The site on this DUF192 domain-containing protein poses a mixed chemical problem. A short helix rich in arginine, with a tyrosine among its charges, lies beside loops that offer both backbone hydrogen-bonding groups and nonpolar surface. A binder, here an antibody Fv, must make up for the water it displaces from each.

Target: MRRSWQDGERVLRTPNGPVPLRVAASYRARTRGLLGSDGITGALLLTPASSIHTVRMRFAIDVAYLDRRLRVLAVRTMPPGRVGRPRLRARHVLEAEAGAMAGWGVVRGAVLAVD

Starting Fv: VH: EVQLVESGGGLVQPGGSLRLSCAASGFTLDNTLINWVRQAPGKGLEWVGEIESNEYTTTTHYAESVKGRFTISRDDSKNSLYLQMNSLKTEDTAVYYCARMSAPPPSQLRGLTYESPWGQGTTVTVSS VL: DIVMTQTPLSLSVTPGQPASISCKSSQSLGKKNEVTFFNWVLQKPGQSPQRLIYEASNRSSGVPDRFSGSGSGTDFTLKISRVEAEDVGVYYCMQSEDTSTFGQGTKLEIK

Computed backbone of the complex, before any changes:
């Protein structure tokens, strides 16, 4: 059974422990993203998503592209005003404070989970 | 070119039913939010309802004036939306538009083009 | 329900003069540190509506820079710095924070 994603707060399980997670699944939540914000605590999951841009954002972020099984395909630090390349296998985009993902063990090949 | 095209309008008696179609081209309806909006003769725009659908779920919302009578659905194989209108009333007489009114989310490549297509409209007349 | 109230409902402007349209919502739109889902829509005579401004202040593609949107909370404004003949039509504000609601429209005419 495919997971049915809904907006809300969850817990992201990373190799180095649990992280507070906010899920943005609705069109409005995914469109809002982090626009208008000055920072982020924990992580934001955009789903469905295969790419990301930081146009009109006010701060840099870490971005992880995830496949349908929550395996990390790539991790990038993105300053504001940039456009990420789409990745055909990506089904989710995870966002966090710039520099945070390395500390969580969120690196290419890692498998994450959401409670 | 990004387009939405409505069809299926016509004359119907009060209490009758009618199904409108909205066909999209130049983009896929997957992962987008589409609205139905109507405009009675000589009047302003009135939101009717919305649908968003993706690989996980389909969510719809309706204006109170049509809730319980109108149903929005989609057919991905035809890249189309439908508005099923039941128990029609004379006050439902209007031009009906489908429209993508919101900017696309940052998670879409084509979303950097903030095009917001409205269809040409299809006319529904409810008259006895 | 969020009610959107426009003023004025009709506006007659000499070409080259500025115009300003106000829209007030019955409750605050958006939160601090979030973008506001507020739009301006123009319907020219005999045409389908078209979006002019999204997220309160961003111009849609192809919209001239003489159009500007501003505001937050409950108070929003559309300004046209120099009205041209092609600007005639009905202007609607619209919120999309919770479902969607249109204002009553403002008819812009050339004097």
């Amino acid at each position: 059974m495919r997971r049915s994603w809904q907006d809300g707060e969850r817990v992201l399980r990373t190799p180095n422990g649990p992280v507070p997670l906010r899920v943005a699944a609705s069109y409005r939540a995914r469109t809002r993203g982090l626009l208008g914000s000055d920072g982020i605590t924990g992580a934001l999951l955009l789903t469905p998503a295969s790419s990301i841009h930081t146009v009109r954002m006010r701060f840099a972020i870490d971005v992880a592209y995830l496949d349908r099984r929550l395996r990390v395909l790539a991790v990038r630090t993105m300053p504001p005003g940039r456009v990420g390349r789409p990745r055909l296998r990506a089904r989710h985009v995870l966002e966090a404070e710039a520099g945070a993902m390395a500390g969580w063990g969120v690196v290419r090949g890692a498998v994450l989970a959401v409670d | 070119e990004v387009q939405l095209v409505e069809s299926g309008g016509g004359l119907v008696q009060p209490g009758g039913s009618l199904r409108l179609s909205c066909a999209a081209s130049g983009f896929t309806l997957d992962n987008t939010l589409i609205n139905w909006v109507r405009q009675a003769p000589g009047k302003g725009l009135e939101w009717v309802g919305e649908i968003e659908s993706n690989e996980y779920t389909t969510t719809t919302h309706y204006a109170e004036s049509v809730k319980g009578r109108f149903t929005i659905s989609r057919d991905d194989s035809k890249n189309s939306l439908y508005l099923q209108m039941n128990s029609l009333k004379t006050e439902d007489t209007a031009v009906y538009y489908c429209a993508r009114m919101s900017a696309p989310p940052p998670s879409q490549l084509r979303g950097l083009t903030y095009e917001s297509p409205w269809g040409q409209g299809t006319t529904v007349t409810v008259s006895s | 329900d969020i009610v959107m109230t426009q003023t004025p409902l009709s506006l007659s402007v000499t070409p080259g003069q500025p115009a300003s349209i106000s829209c007030k919502s019955s409750q605050s739109l958006g939160k601090k540190n979030e973008v506001t889902f507020f739009n301006w829509v123009l319907q020219k005579p005999g045409q389908s509506p078209q979006r002019l401004i999204y997220e309160a202040s961003n111009r849609s593609s192809g919209v001239p820079d003489r159009f500007s949107g501003s505001g937050s909370g409950t108070d929003f404004t559309l300004k046209i710095s120099r009205v041209e003949a092609e600007d005639v039509g009905v202007y609607y504000c619209m919120q999309s924070e919770d479902t969607s609601t249109f204002g009553q429209g403002t008819k812009l005419e050339i004097k």

All structures and binding effects are computed from a model's assessment of the interface, not measured. H: and L: mark the heavy and light chains, target residues carry no prefix, and numbering is sequential along each chain. Each candidate is compared with the parent sequence, the best design so far, which changes only when a candidate improves on it.

## Candidate 1

In H:Y114->L + L:S96->K, the original tyrosine hydrogen-bonds to R56 and the serine's backbone to R28. Looking at this pair, the predicted binding verdict is unfavorable. Leucine finds no lasting contact, while lysine keeps the backbone bond but brings positive charge near R28. Either could be responsible.

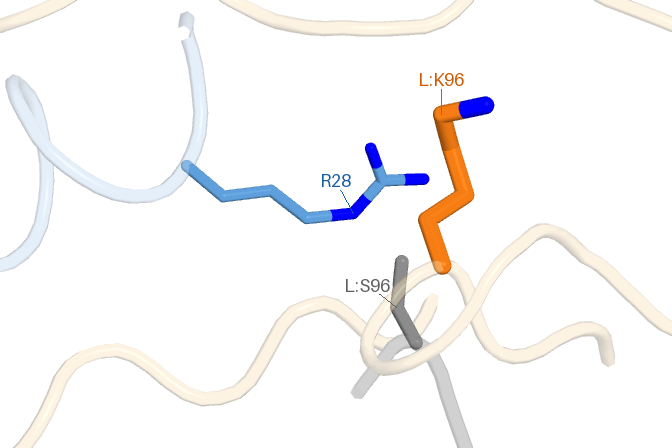
L:S96->K beside R28, with the old side chain gray, the new one orange and the target blue. Throughout, dashed lines are the polar contacts of just the one model drawn; the text counts only contacts that most of the models share.

## Candidate 2

H:L33->D replaces a CDR-H1 leucine resting against Y27 and R28. For this variant, we'd expect binding to be far weaker than the parent's. No reliable pose emerges, so we can only infer that a short, charged side chain cannot replace the nonpolar packing.

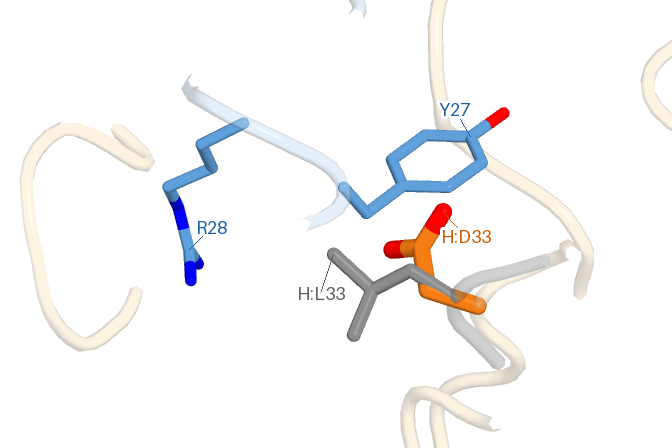
H:L33->D laid onto the parent's pose, with Y27 and R28.

## Candidate 3

L:N33->Q lengthens a CDR-L1 residue whose backbone hydrogen-bonds to S37. Given this substitution, the variant is expected to roughly equal the parent in binding. Glutamine keeps those bonds, packs against S37 and D38, and hydrogen-bonds to D38. The added bonds may merely replace bonds to water.

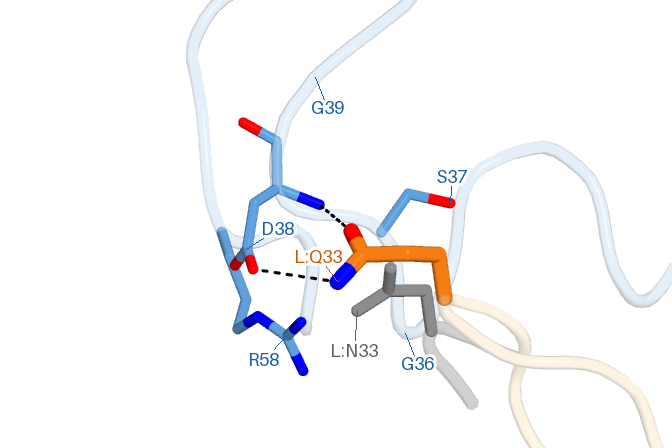
L:N33->Q with S37, D38 and neighboring target residues.

## Candidate 4

H:A103->P alters a CDR-H3 residue whose backbone bonds to Y27 and T31. Applied to the parent sequence, it is predicted to be about binding-neutral. Proline retains only the Y27 bond, and contacts gained elsewhere may offset those lost.

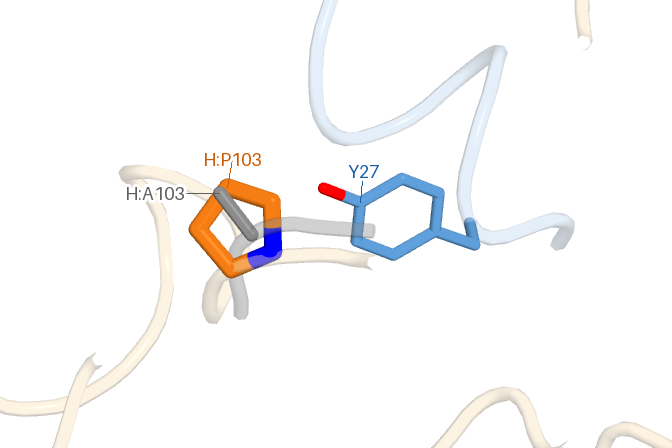
H:A103->P near Y27, with the parent laid onto the new pose.

## Candidate 5

H:P105->R + H:P106->S replaces two CDR-H3 prolines. The first touches Y27 and R30; the second touches T31 and H53 and shares a backbone hydrogen bond with H53. On this prediction, the pair would leave binding little different. Arginine now contacts L35 and H53, and serine keeps the backbone bond, so the loop apparently stays anchored.

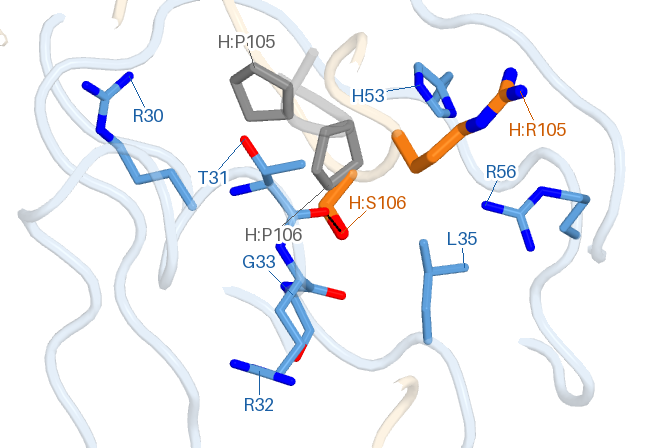
H:P105->R + H:P106->S near R30, L35 and H53, with the parent laid onto the new pose.

## Candidate 6

H:S102->L enlarges a CDR-H3 residue lying against Y27. Looking at this substitution, the computed binding verdict is favorable, and it is carried forward. Leucine also meets Y27, and H:Q108 gains a hydrogen bond to R30. A larger nonpolar side chain probably covers this part of the helix better.

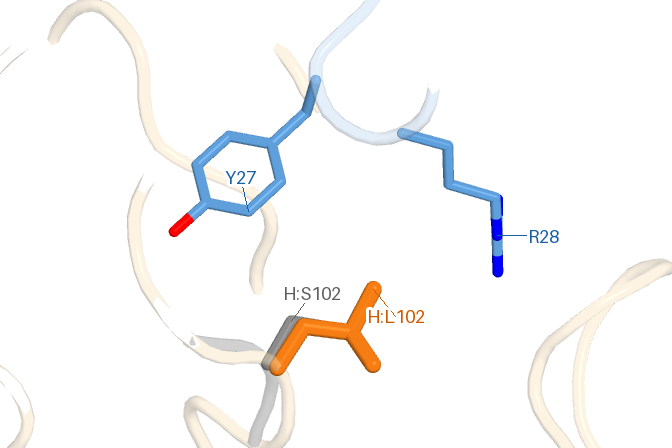
H:S102->L beside Y27 and R28.

## Candidate 7

H:P104->L changes a CDR-H3 proline that only grazes Y27 and T31. For this variant, we'd expect much weaker binding than the parent's. Leucine makes no stable contact, the pose shifts, and H:L102, H:A103 and H:P105 each lose a helix contact. The proline likely shapes the loop for its neighbors.

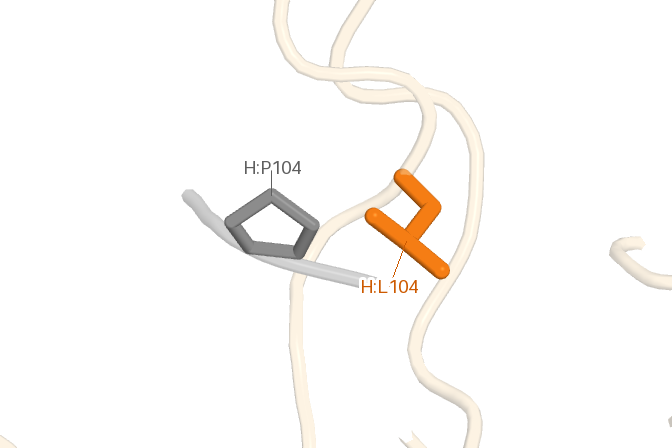
H:P104->L, with the parent laid onto the new pose and no target residue near enough to draw.

## Candidate 8

H:S107->D replaces a CDR-H3 serine touching A49. Given this change, the variant is expected to surpass the parent in binding, and it becomes the parent sequence. Aspartate still touches A49, bonds to S51 through its backbone, and forms a salt bridge with R30, which trades its H:Q108 hydrogen bond for one to H:N31. Charge pairing is the likely benefit.

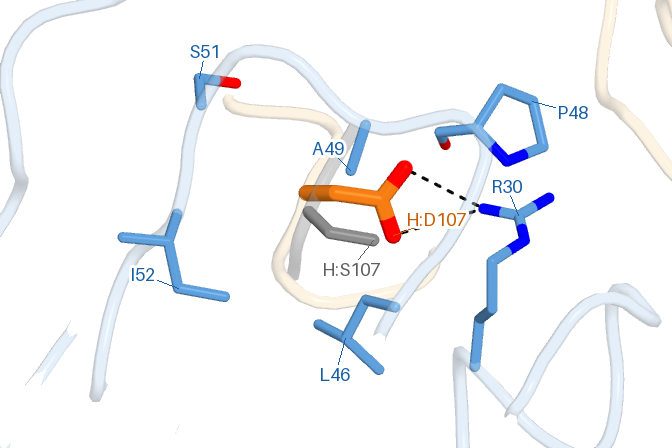
H:S107->D with R30, A49 and S51.

## Candidate 9

H:P106->R removes a proline that now sits against I52 and H53, bonded to the H53 backbone. Applied to the parent sequence, it is modelled as roughly binding-neutral. Arginine preserves these contacts, reaches L35 and M57, and forms a salt bridge with E95. The cost of ordering and desolvating it may cancel those gains.

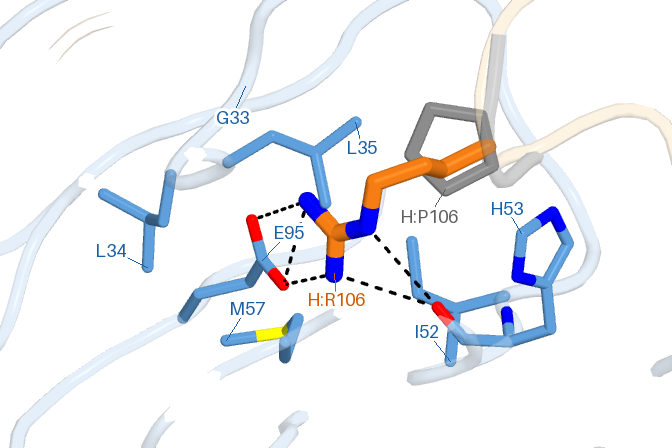
H:P106->R among L35, I52, H53, M57 and E95.

## Candidate 10

L:F37->R replaces a CDR-L1 ring lying across R28, T31 and R32. On this prediction, it would make binding far weaker. The new arginine still packs against the helix and hydrogen-bonds to T31 and the R28 backbone, but its charge sits near R32. Repulsion and the missing ring probably outweigh those bonds.

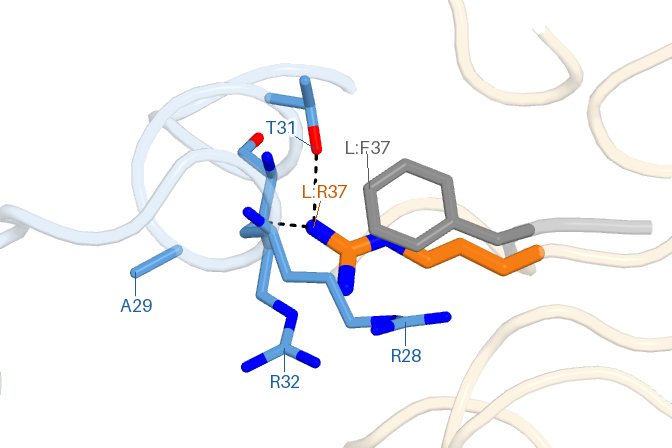
L:F37->R against R28, T31 and R32.

## Candidate 11

L:E34->Y exchanges a CDR-L1 glutamate salt-bridged to R32. Looking at this substitution, the predicted binding verdict is essentially neutral. Tyrosine hydrogen-bonds to R22 and lies against the target's R32, L34 and S37, plausibly compensating for the lost bridge.

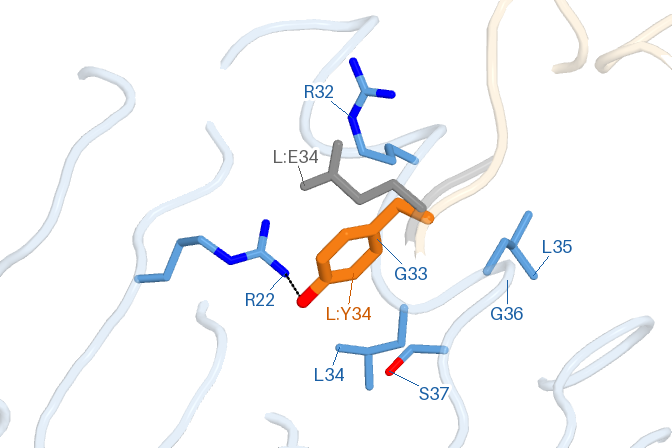
L:E34->Y with target residues R22, R32, L34 and S37.

## Candidate 12

H:D107->L removes the aspartate contacting R30, A49 and S51. For this variant, we'd expect binding to be weaker than the parent's. Leucine touches V83 instead, and R30 loses both its salt bridge and its bond to H:N31. This suggests that charge serves better here than nonpolar bulk.

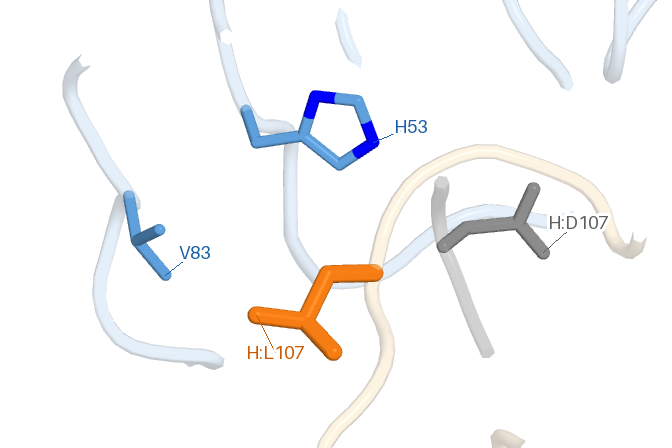
H:D107->L near H53 and V83, with the parent laid onto the new pose.

## Candidate 13

In L:N58->Y + L:T99->W, the CDR-L2 asparagine brushes R56 and the CDR-L3 threonine's backbone bonds to R28. Given both, the variant is expected to fall far short of the parent in binding. Tyrosine packs against R56 and tryptophan keeps the backbone bond, but L:V35 loses R32 and H:P106 loses its H53 packing. Added bulk may disturb the fit, though neither substitution is isolated.

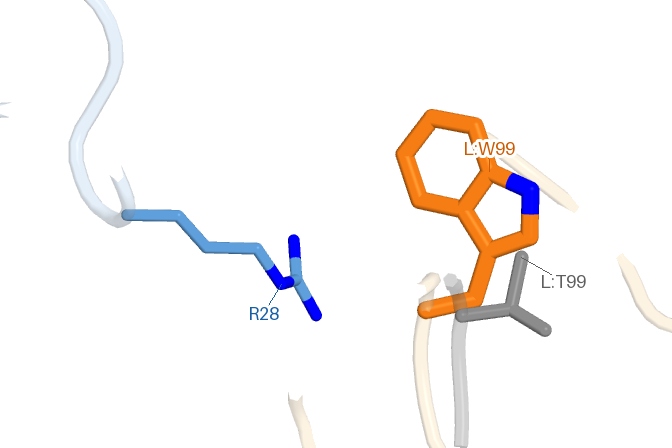
L:T99->W beside R28.

## Candidate 14

H:D107->N + H:Q108->F changes R30's salt-bridge partner and a glutamine that skims Y27, R30 and S51. Applied to the parent sequence, the pair is predicted to disfavor binding. Asparagine touches R30 and A49 and bonds to the P48 backbone, while phenylalanine's backbone bonds to S50. Lost charge would agree with candidate 12, although phenylalanine may contribute.

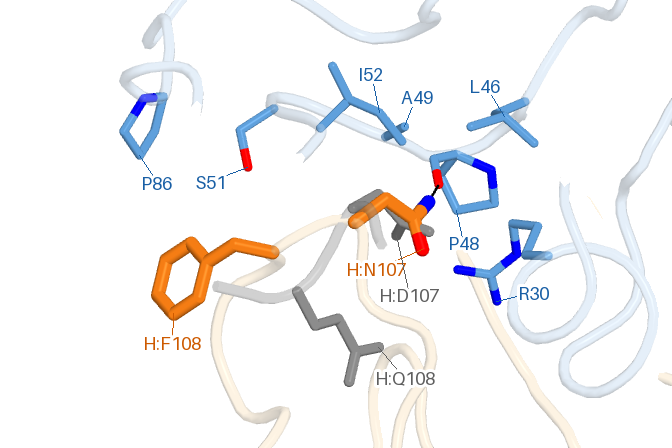
H:D107->N + H:Q108->F near R30, P48, A49 and S51.

## Candidate 15

H:P106->S, now alone, replaces the proline that contacts I52 and H53. On this prediction, it would make binding much weaker. Serine holds no persistent contact, even with the H53 backbone. That bond survives in candidates 5 and 9, so serine may leave the loop too flexible in this particular sequence.

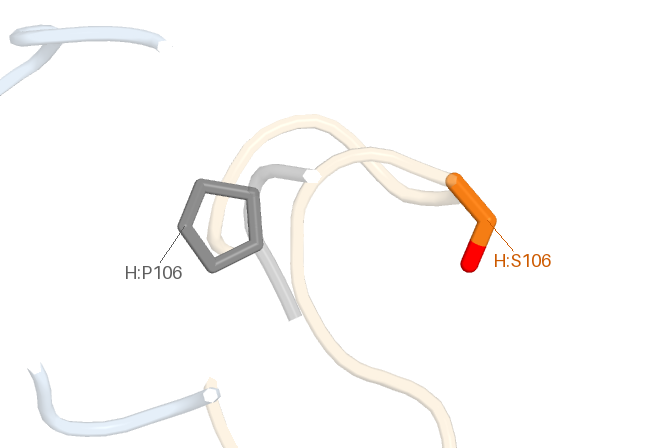
H:P106->S, with the parent laid onto the new pose and no target residue within drawing range.

## Candidate 16

In H:N54->D + H:P105->I, the CDR-H2 asparagine touches P48, and the proline touches Y27, R30 and T31. Looking at the pair, the computed binding verdict is strongly unfavorable. Both replacements keep those partners, so their own contacts do not explain it. H:Y56 loses W5 and T47, a possible indirect cost of either substitution.

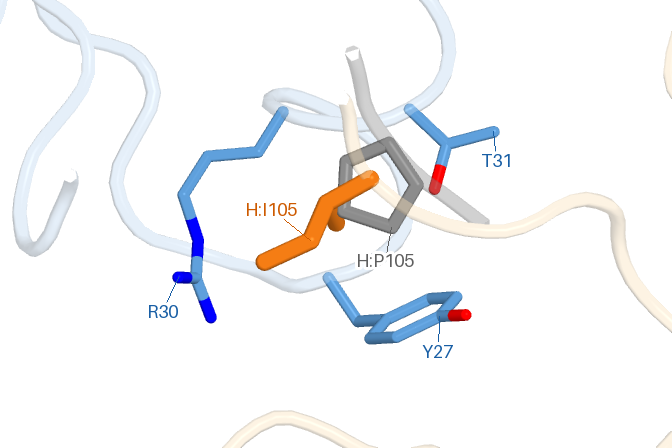
H:P105->I against Y27, R30 and T31.

## Candidate 17

In H:E52->D + H:L109->I, the CDR-H2 glutamate touches S26 and Y27 and bonds to the Y27 backbone, while the CDR-H3 leucine meets S51, H53, V83 and P86. For this variant, we'd expect stronger binding than the parent's, and both substitutions are kept. Aspartate retains the Y27 contacts, isoleucine adds I52, and H:N54 gains a bond to the A25 backbone. Either substitution, or both, may tighten the fit.

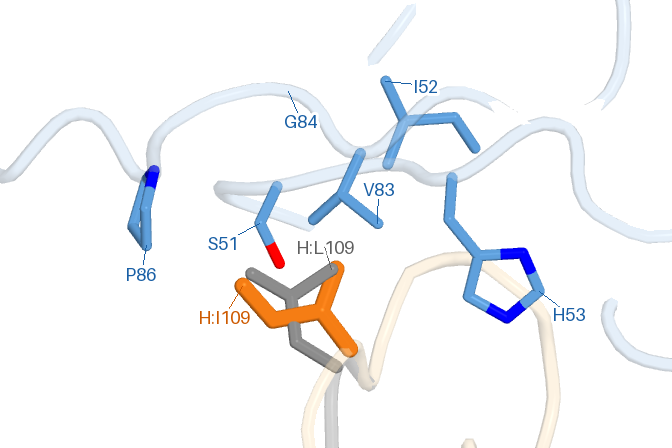
H:L109->I among S51, I52, H53, V83 and P86.

## What the target asks of a binder

Candidate 17 is the best overall. It carries H:E52->D + H:S102->L + H:S107->D + H:L109->I and is predicted to bind far better than the start, with a confidently modelled interface.

Final Fv: VH: EVQLVESGGGLVQPGGSLRLSCAASGFTLDNTLINWVRQAPGKGLEWVGEIDSNEYTTTTHYAESVKGRFTISRDDSKNSLYLQMNSLKTEDTAVYYCARMLAPPPDQIRGLTYESPWGQGTTVTVSS VL: DIVMTQTPLSLSVTPGQPASISCKSSQSLGKKNEVTFFNWVLQKPGQSPQRLIYEASNRSSGVPDRFSGSGSGTDFTLKISRVEAEDVGVYYCMQSEDTSTFGQGTKLEIK

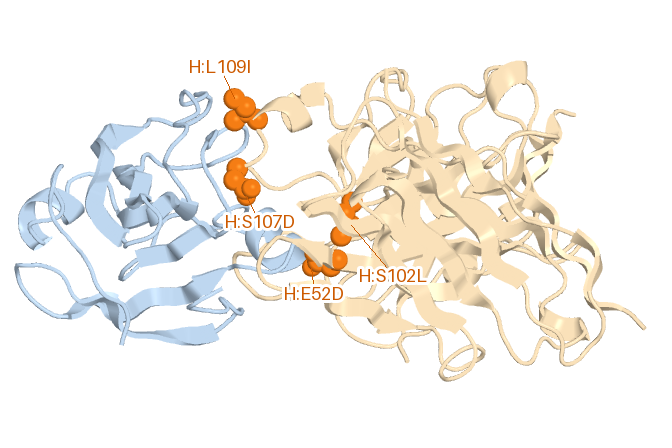
The final complex, with the target pale blue, the binder pale orange and side chains that differ from the start as orange spheres.

The predictions favor meeting the helix with both acidic and nonpolar side chains. The best-supported charge pair is H:D107 with R30. H:E50, L:E97 and L:E55 pair with R28, R32 and R56, respectively, though these are untested, and L:E34 can give way to tyrosine. H:L33, H:L102 and L:F37 supply nonpolar cover over the helix.

In CDR-H3, the predictions favor proline at H:104 and a residue at H:106 that holds the H53 backbone bond, as proline and arginine do. They also favor, as a pair, the shorter acid H:D52 at the Y27 backbone and the branched H:I109 among I52, V83 and P86.

They disfavor positive charge beside R32 and possibly R28, an acid at H:33, an uncharged residue at H:107, and large aromatics at L:58 and L:99 together. Extra contacts alone do not ensure better predicted binding; they seem to help when the chemistry matches and the loops keep their shape.